Student: The target is a DNA-binding MarR family transcriptional regulator from Novispirillum itersonii, and the binder is a 64-residue miniprotein.

Target sequence: MTAPPSPELSPDPQTPPPAPYASPCTCFQVRRAARIITGRYDAALAPLGLRITQFSVLAHLVQQPVPLTALAEMLVMDRTTLTRTLKPMLAAGWVTTEADPTDRRIKRAQLTETGLALFEQAVPLWRDTQRAVKDHLGRDFVRDLHDRLTTVWETLSAAP

Starting design: MTEEEKLRLAKEILDEAKRIFTERYGVEDPDMFQIHKIVMQAFEERGGDLDDYPELLIYIRRVR

Backbone model:
């Protein structure tokens, strides 16, 4: 008497199985997750000609002008990356840069009326995407993910 | 919430955050750059959904 064979997961050559292991590299895993998530927000904002990184810039400028050094720090960008991010936004007239009235060596980024109107249009698209991501992953999972990412930032930013 | 209710909530949160910041750091009339984290915390403590936080920023700007 033979036991029935166990059902075997046969790989479909046109649909490869999920890759449970691509790399033990923590950096790779974080970057892969970031690329997938970024793509969802960029797709949602694309009808406005806006990318998620630019949405983040607008959000940080809504309340007041921000010195470029502070803006780079808030966005966790080096100065070169911030300059590249701002260039198309300046050309589109969403933001301006001005000398700080109290210290002319300091330049501040500032939201224009056009940039504010764009941000107001973008908010519901961002919110719908945020909620969809939470629905797909689970709200508790996303909360835990945010907490763990905060721990990564706090721990590794403080390390020598 | 109605438009008027959102404006009222934004005003309350902004005023609360300014009081907390001033008490903790001794700075009168702090700007939003200085109190941003306190604003977010105050909103969440009142049962606010942080998915609505970018909208709150719009209303805070309007009442400033």

How does the binder sit?

Tutor: Every structure and binding effect here is computed rather than measured. The binder's third helix lies along the target's Val62, Phe119, Glu120, Val123 and Trp126. The acidic loop before that helix faces the target's Arg127, Arg131 and Lys134, while the start of the second helix meets the target's Gln63, Gln64 and Met74. This design is our first reference, and an edited design replaces it only if predicted to bind better.

Student: What does F33L do, in the second helix?

Tutor: It is predicted to bind far worse. The binder's Phe33 rests against the target's Gln64 and Met74, and with leucine the model cannot settle on a reliable complex. The smaller side chain may be a poor substitute for a broad ring here.

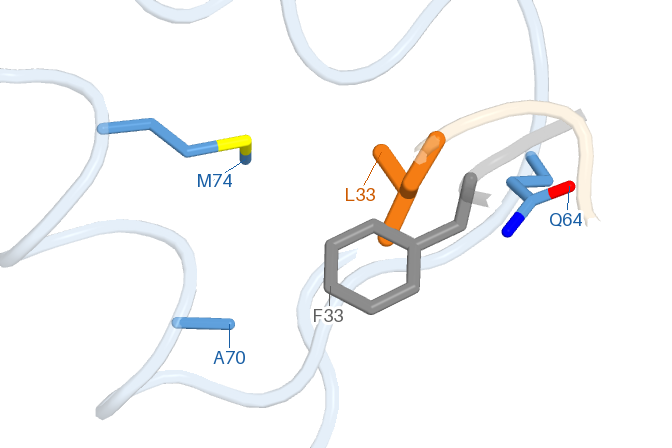
F33L beside the target's Gln64, Ala70 and Met74, with the old side chain gray, the new one orange and target residues blue. The close-ups each come from a single predicted structure, whose polar contacts are dashed; the text follows the consensus of the predictions, so the two can differ.

Student: And L50W+D51H+L57T?

Tutor: Again the prediction is far worse, with no dependable placement. The binder loses Asp51, which forms salt bridges with the target's Arg131, Lys134 and Arg139. It also swaps Leu50, grazing the target's Trp126, and Leu57, against its Gln63. The lost charge is a suspect, but the edits cannot be separated.

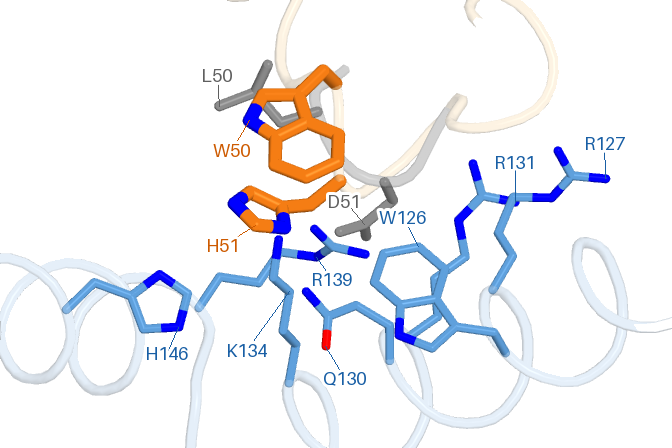
D51H and L50W, laid onto the earlier pose, near the target's Trp126, Arg131, Lys134 and Arg139.

Student: What about P54K+I60F+R64E, toward the binder's C-terminus?

Tutor: Predicted binding is much worse. Lys54 keeps proline's contact with the target's Trp126 but trades Val123 for Phe55, putting a charge among hydrophobic residues. Phe60 leans more on the target's Gln63, while Glu64 loses arginine's hydrogen bond to that residue's backbone. The blame could be shared.

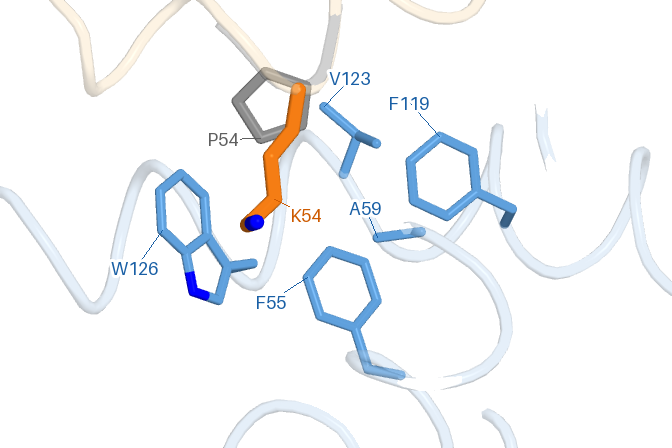
P54K among the target's Phe55, Phe119, Val123 and Trp126.

Student: How does F33W compare?

Tutor: It is predicted to bind about as well, so the reference stays. Trp33 keeps the packing on the target's Gln64 and Met74 and adds a backbone hydrogen bond to Gln64. Taken with leucine, this suggests the site prefers an aromatic ring, with no evident reward for a larger one.

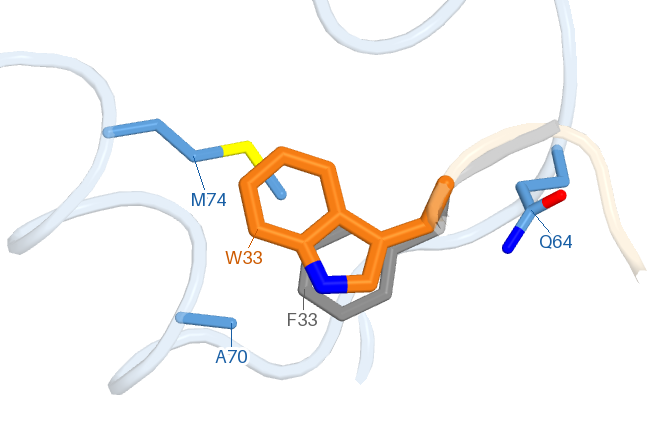
F33W beside the target's Gln64, Ala70 and Met74.

Student: What happens with D51E in the loop?

Tutor: The model expects worse binding. Glu51 still pairs with the target's Arg131 and Lys134 but loses Arg139, and the binder's Asp49 loses its bridge to Arg131. The charge is unchanged, so the extra length probably disturbs the network.

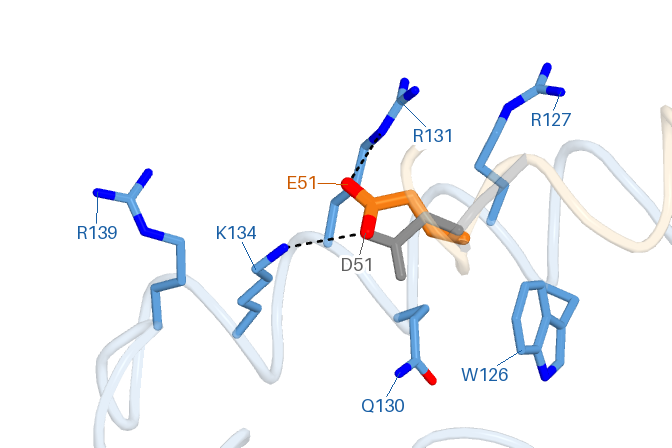
D51E with the target's Arg127, Arg131, Lys134 and Arg139.

Student: And P54Q, in the third helix?

Tutor: That is also predicted to bind worse. Gln54 retains the target's Val123 and Trp126 and reaches Phe55 and Phe119 too. Those added contacts do not explain the decline, though a polar amide may be costly to bury in this hydrophobic pocket.

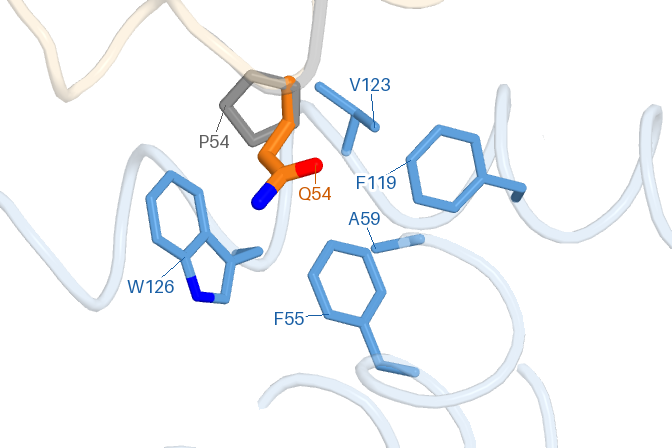
P54Q among the target's Phe55, Phe119, Val123 and Trp126.

Student: What does D51N give?

Tutor: Far worse predicted binding, and no trustworthy complex. Asparagine has nearly aspartate's shape but cannot form salt bridges with the target's Arg131, Lys134 and Arg139. Together with glutamate, it suggests that position 51 needs both negative charge and a short reach.

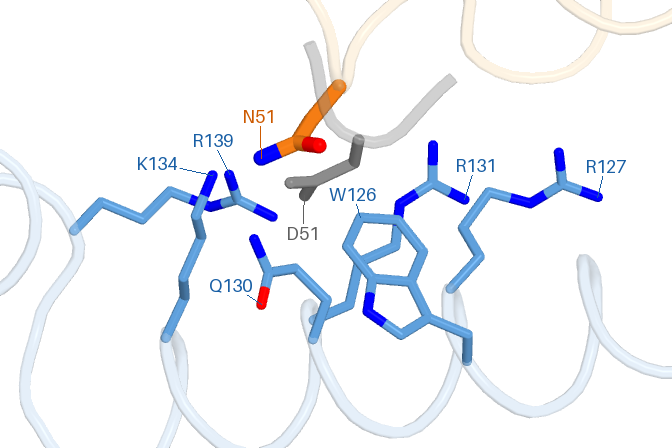
D51N, laid onto the earlier pose, near the target's Arg131, Lys134 and Arg139.

Student: What about P54Y?

Tutor: It is predicted to bind better and becomes the reference. Tyr54 keeps the target's Val123 and Trp126 and extends to Phe55, Ala59 and Phe119. Elsewhere, the binder's Asp31 gains a hydrogen bond to the target's Gln64, Leu57 meets its Val62, and Ile58 its Val123. Glutamine brings those same side effects, so the likelier cause is the ring filling the pocket.

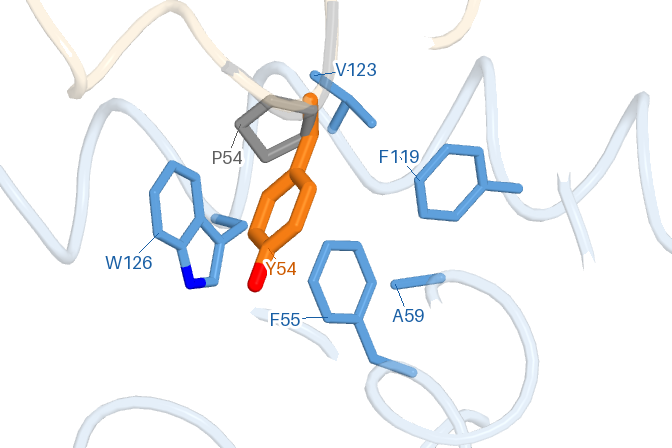
P54Y among the target's Phe55, Ala59, Phe119, Val123 and Trp126.

Student: With Tyr54 carried forward, how does I60S fare?

Tutor: Worse, by the prediction. Both side chains only brush the target's Gln63, so direct contact explains little. Farther off, the binder's Asp31 loses its hydrogen bond to the target's Gln64, and Asp51 its bridge to Arg139. Isoleucine may help hold the binder in shape.

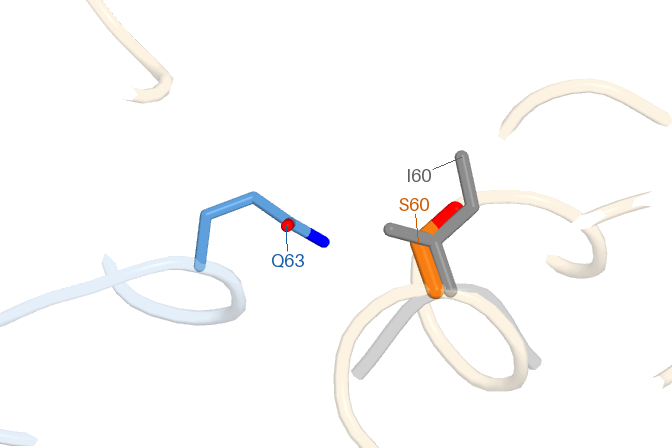
I60S beside the target's Gln63.

Student: And D31P+L50F+I58V?

Tutor: The combination is predicted to bind much worse. Pro31 cannot keep aspartate's hydrogen bond to the target's Gln64, and the binder's Phe33 slips off that residue too. The shorter Val58 keeps the target's Phe119 and Glu120 but loses Val123. Phe50, like leucine, only skims the target's Trp126. No single edit can be singled out.

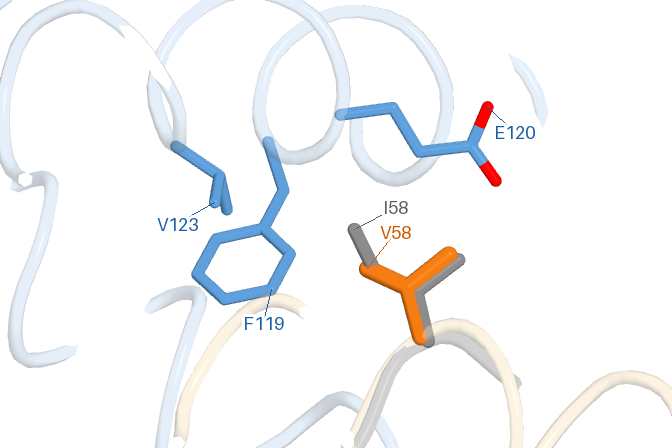
I58V with the target's Phe119, Glu120 and Val123.

Student: What comes of L14Y+M32Q+A42L?

Tutor: Predicted binding is essentially unchanged, and the reference stays. Gln32 does what methionine does, lying against the target's Gln63 and hydrogen bonding through its backbone to Gln64. Binder positions 14 and 42 make no lasting target contact before or after.

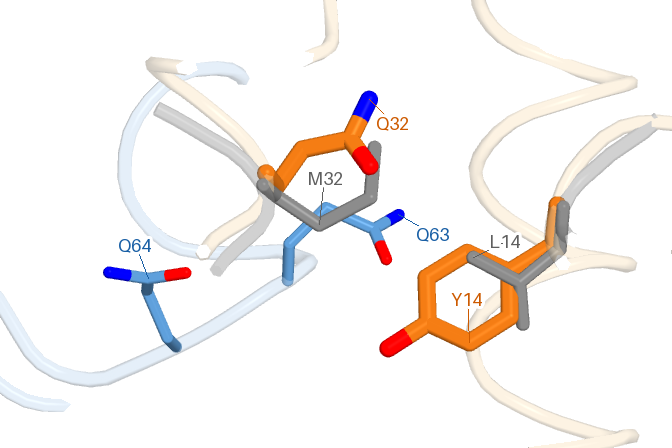
M32Q and L14Y, with the target's Gln63 and Gln64.

Student: What does D49Y do in the loop?

Tutor: It is predicted to bind far worse. Asp49 pairs with the target's Arg131, whereas Tyr49 finds no stable partner. The binder's Asp51 also leaves Arg131 for Arg127, so removing this charge appears to rearrange the loop's whole grip.

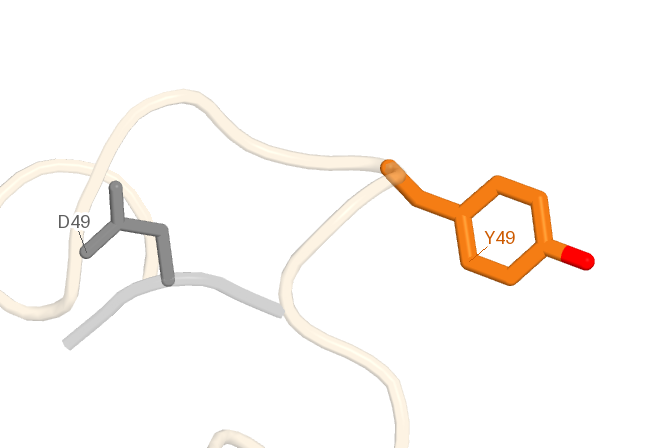
D49Y, with the old binder laid onto the new pose and no target residue close enough to draw.

Student: And R61E, in the third helix?

Tutor: Here too the model expects much worse binding. The binder's Arg61 hydrogen bonds to the backbone of the target's Val62 and lies against Val62 and Leu116. Glu61 keeps only glancing contact with the target's Val62 and Gln63. It is shorter and cannot donate that hydrogen bond, which probably accounts for the loss.

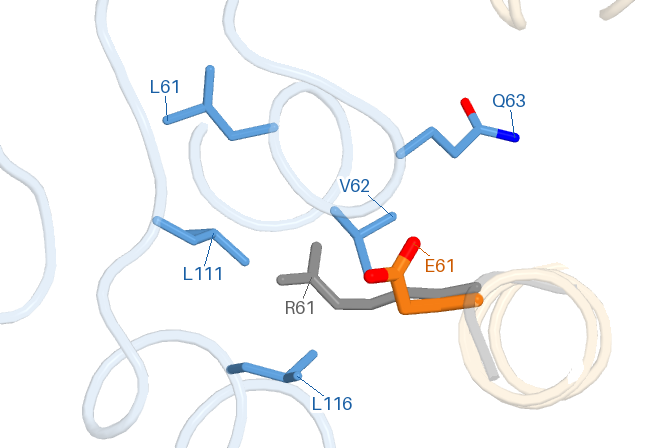
R61E near the target's Val62, Gln63 and Leu116.

Student: How about Y54I?

Tutor: Isoleucine is predicted to bind far worse. It holds the target's Phe119, Val123 and Trp126 but falls short of Phe55 and Ala59. Being hydrophobic seems insufficient, and the ring's reach and shape probably matter.

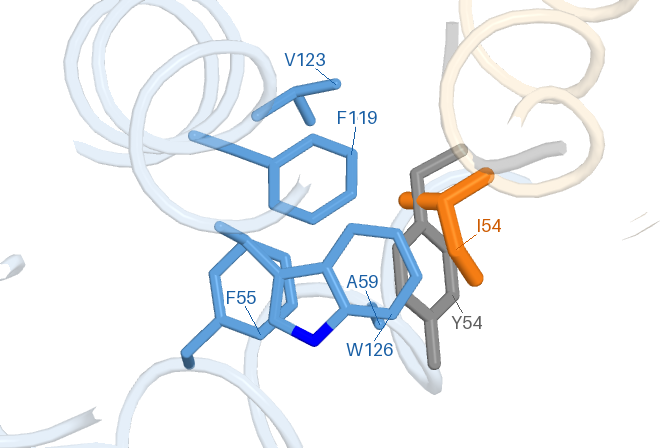
Y54I among the target's Phe55, Ala59, Phe119, Val123 and Trp126.

Student: What about I58Y, one turn along?

Tutor: Predicted binding becomes much worse. Tyr58 stays on the target's Phe119 and Glu120, trades Val123 for Leu116, and hydrogen bonds to Glu120. Meanwhile the binder's Arg62 loses its salt bridge to Glu120, so the bulky ring may displace a more useful interaction.

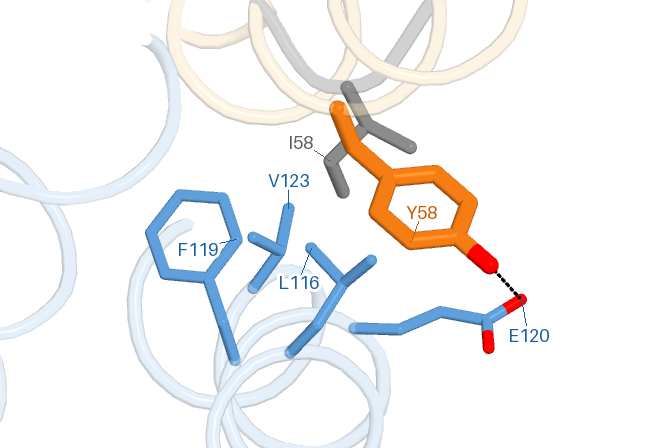
I58Y with the target's Leu116, Phe119, Glu120 and Val123.

Student: And M32H+D52Y+R62V?

Tutor: That set is predicted to bind worse. His32 leaves the target's Gln63 for Gln64, Val66, Pro67 and Met74, while the binder's Asp31 and Phe33 lose Gln64. Tyr52 replaces salt bridges to the target's Arg127 and Arg131 with packing and a hydrogen bond to Arg131. Val62 gives up the bridge to the target's Glu120. The lost charge pairs may outweigh the new packing, but no edit is isolated.

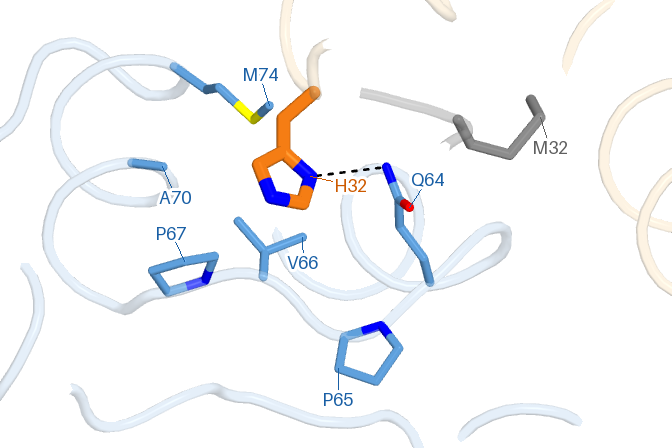
M32H, with the old binder laid onto the new pose, near the target's Gln64, Val66, Pro67 and Met74.

Student: What does M32Q+H36N+A42L do, in the second helix?

Tutor: It is predicted to bind better and takes over as the reference. Asn36 hydrogen bonds to the target's Gln63, where histidine has no steady contact. Gln32 keeps methionine's contacts, and Leu42 stays off the interface. The binder's Phe33 gains the target's His60 and Gln63, although Leu57 and Arg64 lose hydrogen bonds to Gln63. Since M32Q+A42L makes no net difference alongside L14Y, Asn36 is a plausible contributor, but it is never tested alone.

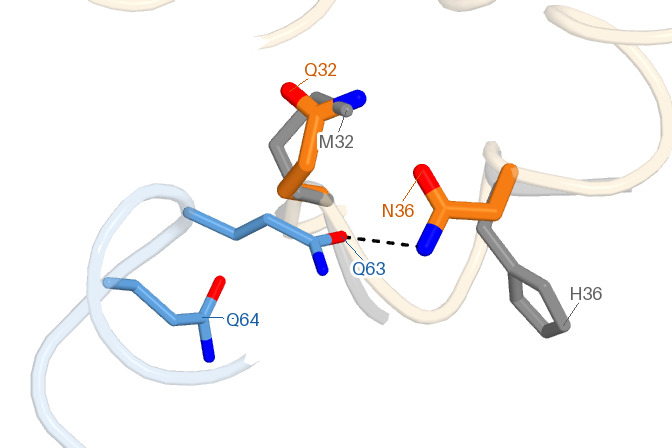
M32Q and H36N beside the target's Gln63 and Gln64.

Student: Building on that, what about D31Y, just before the second helix?

Tutor: The prediction is for worse binding, so the reference stays. Tyr31 still touches the target's Gln64 but lacks aspartate's hydrogen bond, and the binder's Phe33 loses the target's His60, Gln63 and Gln64. The larger residue may unsettle its neighbor's packing.

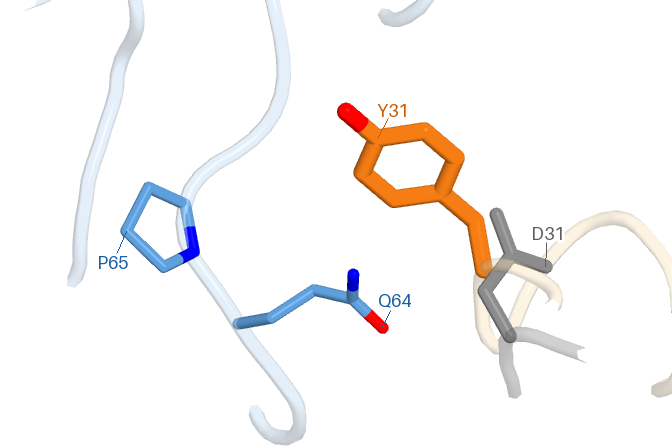
D31Y beside the target's Gln64 and Pro65.

Student: Which design comes out best overall?

Tutor: The one carrying M32Q+H36N+A42L+P54Y. It is predicted to bind far better than the start, with a confidently modelled interface.

Final design: MTEEEKLRLAKEILDEAKRIFTERYGVEDPDQFQINKIVMQLFEERGGDLDDYYELLIYIRRVR

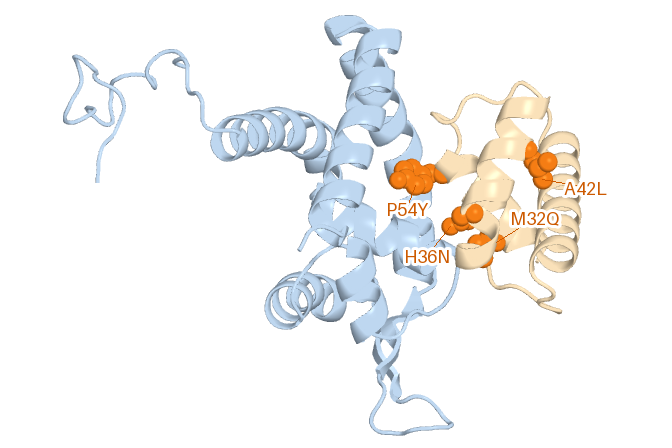
The whole final complex, with the target pale blue, the binder pale orange and the side chains that differ from the start as orange spheres.

Student: So what does this target want from a binder?

Tutor: The predictions favor tyrosine at binder position 54, filling the pocket formed by the target's Phe55, Ala59, Phe119, Val123 and Trp126. They favor an acidic loop, especially Asp49 and the short Asp51, against the target's Arg131, Lys134 and Arg139. Along the third helix, they prefer isoleucine at 58 and 60, and Arg61 reaching the backbone of the target's Val62. Around the target's Gln63, Gln64 and Met74, they favor an aromatic ring at binder position 33, with small polar partners in Asp31 and, less certainly, Asn36.

They argue against neutralizing the loop's aspartates, lengthening Asp51, reversing the charge at 61, putting glutamine or isoleucine at 54, or placing tyrosine at 31 or 58. Extra contacts alone do not assure better predicted binding, since each side chain also has to suit its surroundings.